# Designing a nanobody against a Kitasatospora immunity protein

How do you get a grip on a largely helical surface where oily and charged side chains sit side by side? Helices use most of their backbone hydrogen bonds internally, and burying a charge means stripping away its water. That is the problem posed by our target, a contact-dependent growth inhibition system immunity protein from Kitasatospora herbaricolor.

Here is the target: MMEYLAASYFHQDYRLESDSPIGNLGRFLENEGAAAGQELLSEIQVILSCDMSESEIREIWIETYRSAYNPGVDGITNRKWMECMAAFLASHLDGL

And here is our starting binder, a nanobody of 126 residues: QVQLVESGGGLVQAGDSLRLSCAASGRISNRYLMAWFRQAPGKEREFVAAILWKGGLTYYADSVRGRFTISKDNAKNTVNLRMNSLKSEDTAIYYCAAFPVERFIYVDTIENSAYWGQGTQVTVSS

Numbering runs sequentially along each chain, with no antibody scheme. Every structure and binding effect I describe is computed rather than measured. The starting design has no reliably predicted position on the target, and each mutant is built on the best design so far and compared with it.

1. A quick look at N30D/R31H: the pair is predicted to help binding. Both mutations lie in CDR1, and the nanobody now takes up a defined position. H31 hydrogen-bonds to the backbone of target S91 and rests against target H92, while D30 only grazes S91. The contacts point to the compact histidine ring, but the mutations arrive together, so I can't divide the credit. We carry both forward.

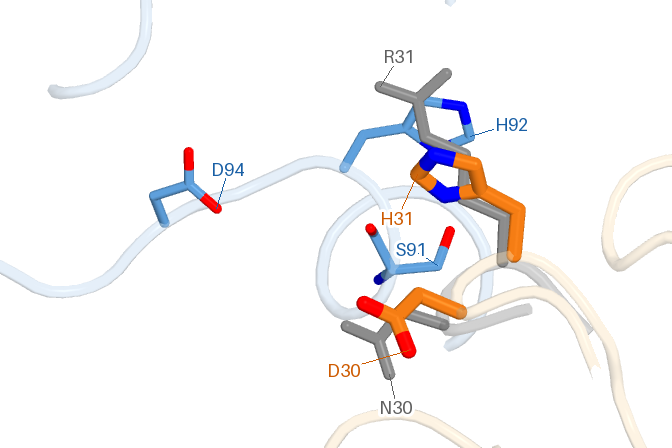
R31H and N30D are shown with old side chains in gray, new ones in orange, and target S91, H92 and D94 in blue. Only one of the repeated predictions is pictured each time, with dashes for its possible hydrogen bonds; the discussion ignores those that don't recur across predictions.

2. In our calculations, Y59N/V101F is predicted to weaken binding greatly. Y59, in CDR2, lies against target E83 and A87 and hydrogen-bonds to the A87 backbone. V101, in CDR3, meets target A87 and F88. With a ring removed at one position and added at the other, the mutant cannot be placed reliably. Lost packing or crowding could be responsible, and we keep neither mutation.

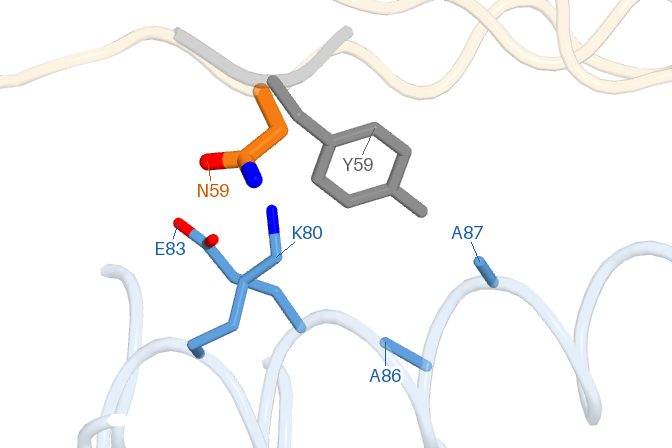
Y59N is laid onto the earlier design's pose, beside target K80, E83, A86 and A87.

3. As a result of L52F/Y106F, predicted affinity falls sharply. L52, in CDR2, sits against target A90 and S91, whereas Y106, in CDR3, just brushes target S20, P21 and D74. No clear binding mode survives. Small target side chains let leucine come close to the helix, so I suspect a rigid ring fits poorly, though the lost tyrosine hydroxyl may also matter.

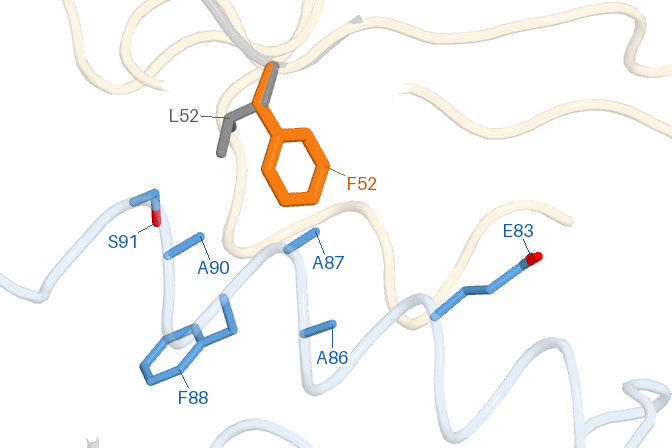
L52F is overlaid on the earlier pose, with target E83, A86, A87, F88, A90 and S91.

4. A first look at L52Y/I105W: the prediction is much weaker binding. I105, in CDR3, nestles among target P21, I22, I76, W81 and C84, a distinctly hydrophobic cluster. Tryptophan may be too large for that space, and tyrosine again puts a ring in place of L52. Either could explain why this mutant finds no settled position.

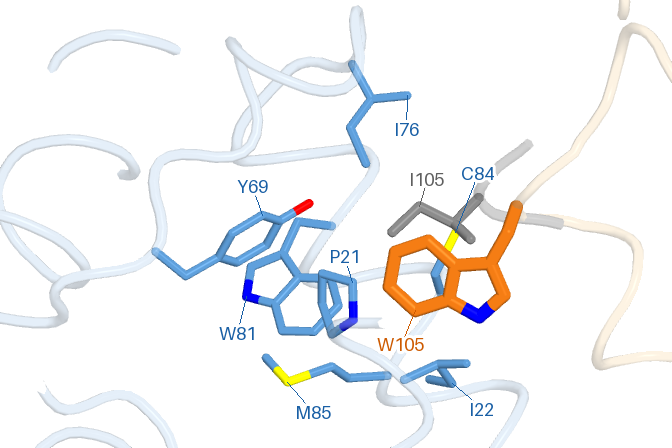
I105W is shown among target P21, I22, Y69, I76, W81, C84 and M85.

5. Our calculations predict that V101Y/Y106H weakens binding severely. Valine's fit against target A87 and F88 gives way to an uncertain placement of the whole nanobody. Since Y106 has only glancing contacts, the bulk added at binder position 101 is the likelier cause, though this pair cannot establish that.

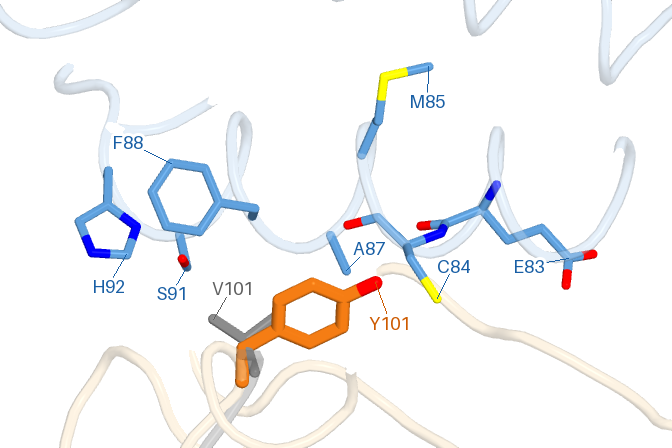
V101Y is superimposed on the earlier pose, near target residues including A87, F88, S91 and H92.

6. With Y59I/F104I, predicted affinity decreases. F104, in CDR3, lies across target K80, E83 and C84, next to the stretch of helix that binder Y59 covers. Isoleucine keeps both positions hydrophobic, yet the complex is no longer well defined. Perhaps flat rings cover the carbon stems of lysine and glutamate better than branched chains do.

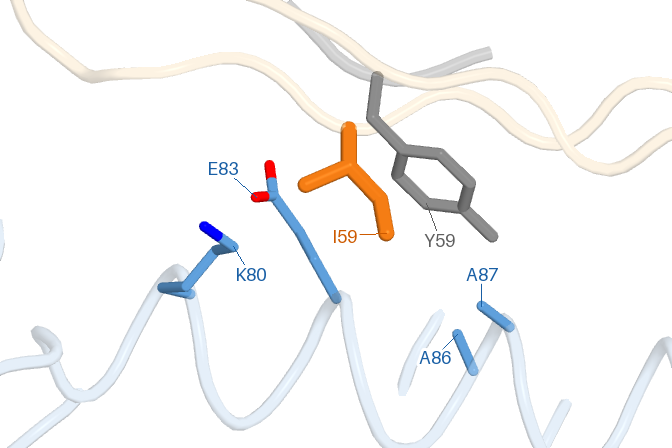
Y59I appears beside target K80, E83, A86 and A87.

7. A quick check of V101N: it is predicted to hurt binding badly. This time the mutation stands alone. Asparagine is close to valine in size, but it brings a polar amide to the nonpolar side chains of target A87 and F88, and no dependable placement remains. The likely cost is taking that amide out of water without giving it a partner.

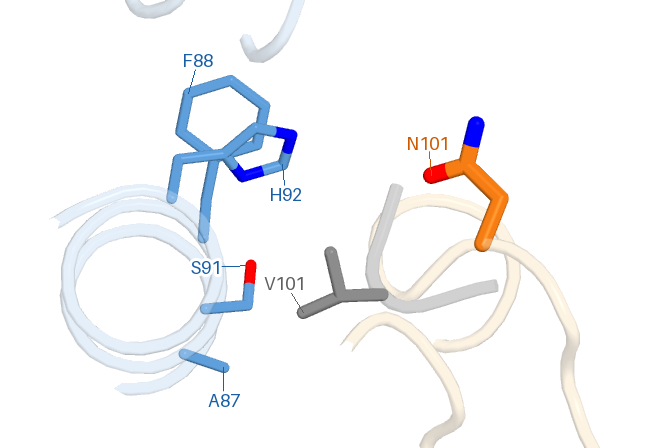
V101N is laid onto the earlier pose, with target A87, F88, S91 and H92.

8. In the calculations, Y59R is expected to weaken binding greatly. You might imagine arginine pairing with target E83, but the mutant has no convincing position on the target. Apparently a positive charge cannot replace the tyrosine's packing against target E83 and A87 and its hydrogen bond to the backbone. The best design so far still carries only N30D/R31H.

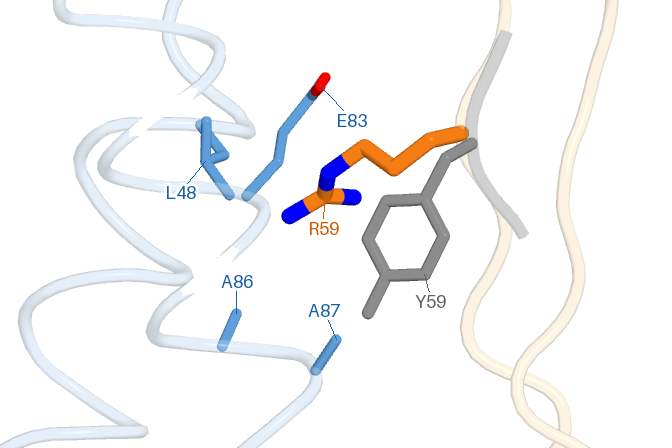
Y59R is overlaid on the earlier pose, with target L48, E83, A86 and A87.

9. As a result of I105M, predicted affinity increases. Methionine keeps this CDR3 position against target P21, I76, W81 and C84, adds contact with target D74, and here gives up target I22. Its unbranched, flexible chain may follow the contours of the hydrophobic cluster better than branched isoleucine or bulky tryptophan. We carry M105 forward.

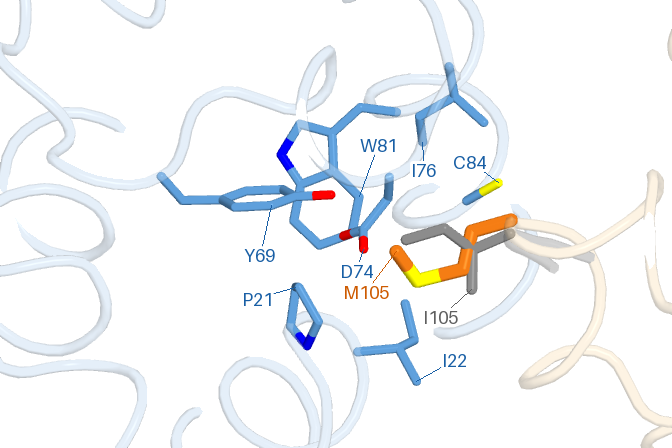
I105M is shown among target P21, I22, Y69, D74, I76, W81 and C84.

10. A quick look at L33F/V107L: the pair is predicted to help binding. In CDR1, L33 has no consistent target contact, but F33 reaches target A87. In CDR3, L107 skims target K80 just as valine does. The neighbors adjust too. Binder L52 gains contact with target A87, while binder K54 and Y59 lose their hydrogen bonds to the backbone of target S91 and A87, respectively, and binder V101 loses contact with S91. Fuller burial of that alanine may outweigh the losses, although neither mutation is tested alone. Both join the best design so far.

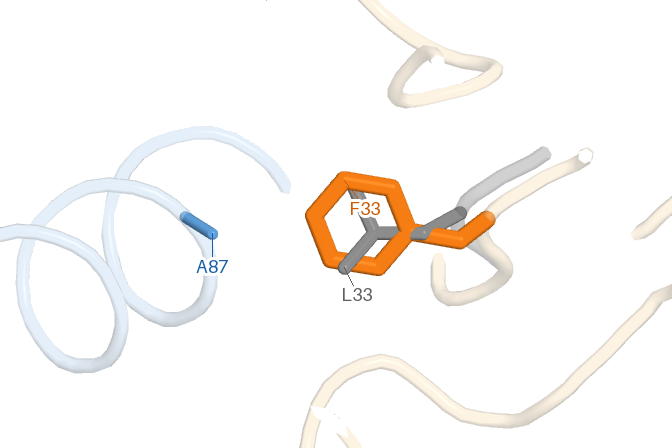
L33F is shown next to target A87.

11. Our calculations predict that Y59W/E102V weakens binding severely. Y59 now rests on target E83, and E102, in CDR3, lies against target I22 and F88, presumably through its carbon stem. The mutant loses its defined placement. Tryptophan may be too broad, or valine too short, and the pair doesn't tell us which.

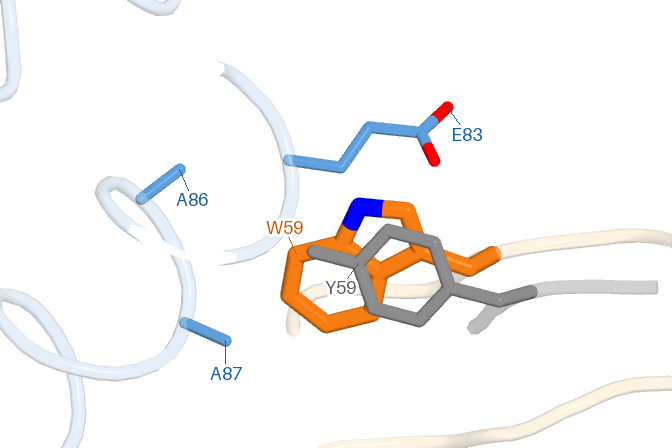
Y59W appears with target E83, A86 and A87.

12. With D30L/Y59K, expected affinity drops steeply. Leucine removes a charge at the rim, where D30 grazes target S91, and lysine replaces the ring lying on target E83. No reliable complex emerges. That echoes the arginine result at binder position 59, although D30L may contribute.

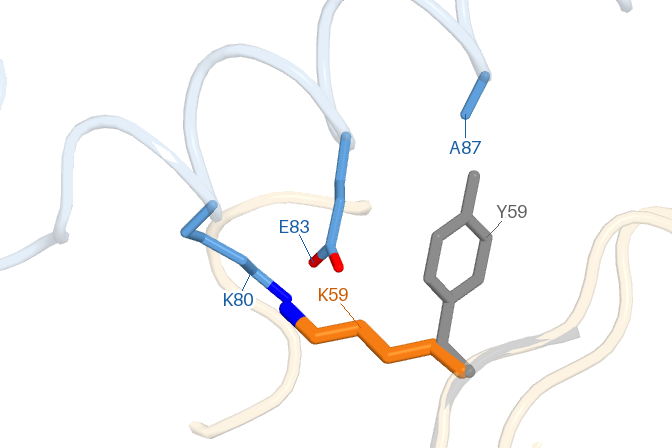
Y59K is superimposed on the earlier pose, beside target K80, E83 and A87.

13. A first look at D30E/L52F: the prediction is far weaker binding. Glutamate keeps the charge at a position that hardly meets the target, whereas phenylalanine replaces a leucine now fitted against target A87, A90 and S91. The placement becomes uncertain. Every mutant with a ring at binder position 52 has fared poorly, which suggests limited room, but each carries a second mutation.

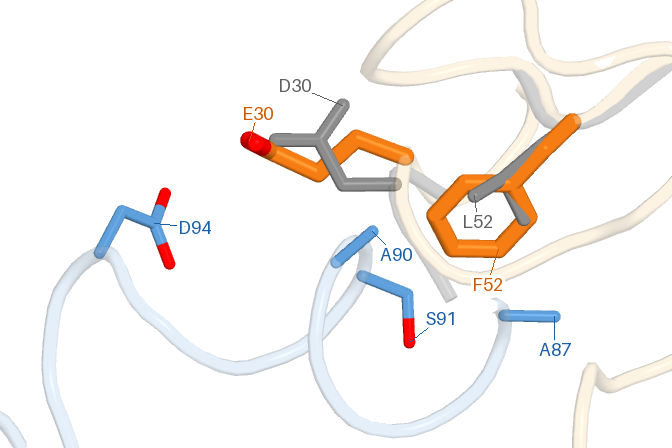
L52F and D30E are laid onto the earlier pose, with target A87, A90, S91 and D94.

14. In our calculations, Y59R, now made on the updated design, is predicted to weaken binding greatly. Again there is no settled binding mode. Here the tyrosine has already lost its hydrogen bond to target A87, so I infer that its value lies at least partly in how the ring fits against target E83.

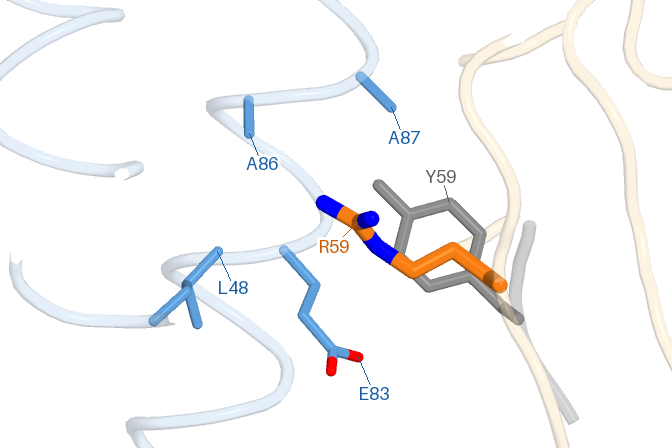
Y59R is shown with target L48, E83, A86 and A87.

15. As a result of V101F, computed affinity falls sharply. With no accompanying mutation, phenylalanine is enough to unsettle the complex. Taken with the tyrosine and asparagine mutants, this suggests that the space beside target A87 and F88 needs a side chain that is both small and nonpolar.

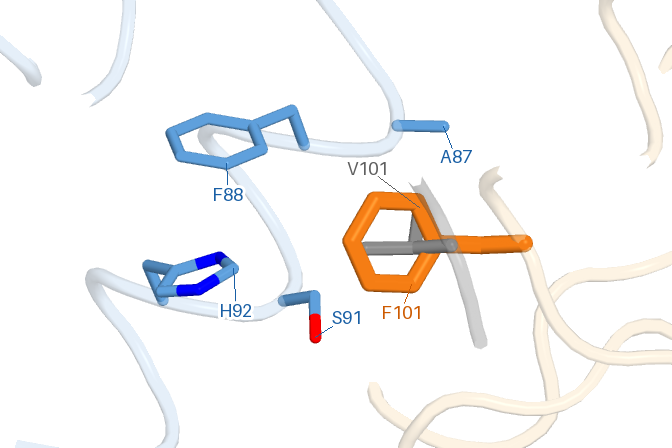
V101F appears beside target A87, F88, S91 and H92.

16. A quick check of F104V: it is predicted to hurt binding badly. Valine probably cannot span target K80, E83 and C84 as the phenyl ring does, and the nanobody has no dependable position. This agrees with the earlier pair containing F104I: hydrophobic character alone seems insufficient here.

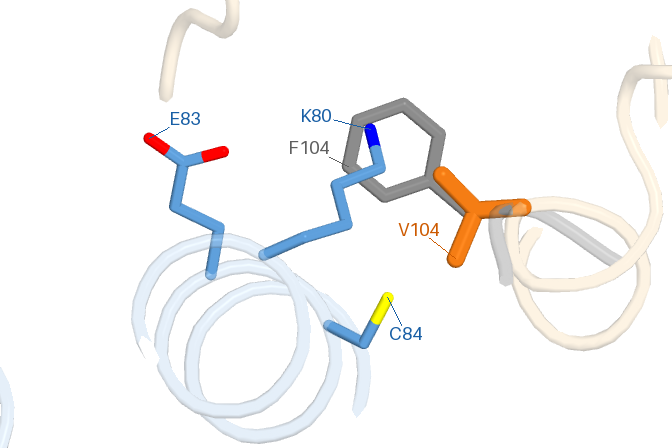
F104V is shown against target K80, E83 and C84.

17. Our calculations predict that H31Y weakens binding greatly. The tyrosine in CDR1 still touches target S91 and H92, but histidine's hydrogen bond to the S91 backbone is gone. Histidine may hold a polar atom at just the distance needed, which the longer tyrosine, like the original arginine, would struggle to match. We keep H31.

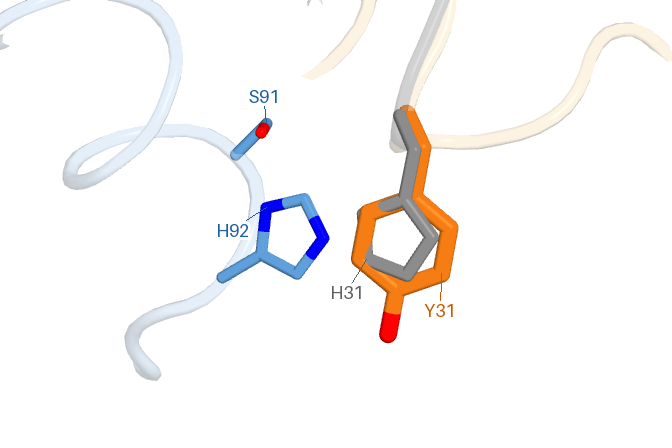
H31Y is shown with target S91 and H92.

The best design overall is mutant 10, which carries N30D/R31H/L33F/I105M/V107L. It is predicted to bind far better than the start, although confidence in its modelled interface is only moderate.

Here is its sequence: QVQLVESGGGLVQAGDSLRLSCAASGRISDHYFMAWFRQAPGKEREFVAAILWKGGLTYYADSVRGRFTISKDNAKNTVNLRMNSLKSEDTAIYYCAAFPVERFMYLDTIENSAYWGQGTQVTVSS

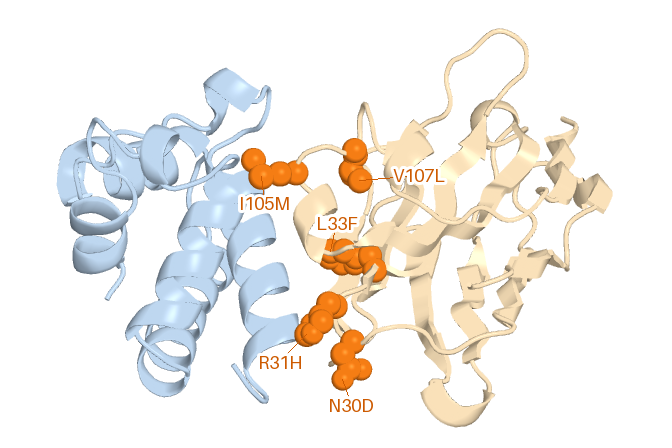
The whole final complex is shown with the target in pale blue, the binder in pale orange, and side chains that differ from the start as orange spheres.

So what does this target want from a binder? The predictions favor closely sized side chains along the target helix running from K80 through H92. They favor phenylalanine at binder position 104, across target K80, E83 and C84, and tyrosine at 59, against E83. Around target A87, they favor a small, nonpolar valine at binder position 101, with leucine at 52 and phenylalanine at 33, though those two rest on paired mutations.

Toward the end of that helix, the predictions favor histidine at binder position 31, hydrogen-bonded to the backbone of target S91. Nearby, binder K54 forms a salt bridge with target D94, which no mutant tests directly. In the hydrophobic cluster, they favor flexible methionine at binder position 105, which in the final model touches target P21, I22, D74, I76, W81 and C84, while binder E102 covers target I22 and F88.

As for what to avoid in the binder, the predictions argue against a ring or a polar amide at 101, a smaller branched chain at 104, tyrosine at 31, and replacing Y59, most clearly with arginine. More tentatively, they disfavor rings at 52 and tryptophan at 105. On this surface, they favor a matching shape over simply adding bulk or an opposite charge.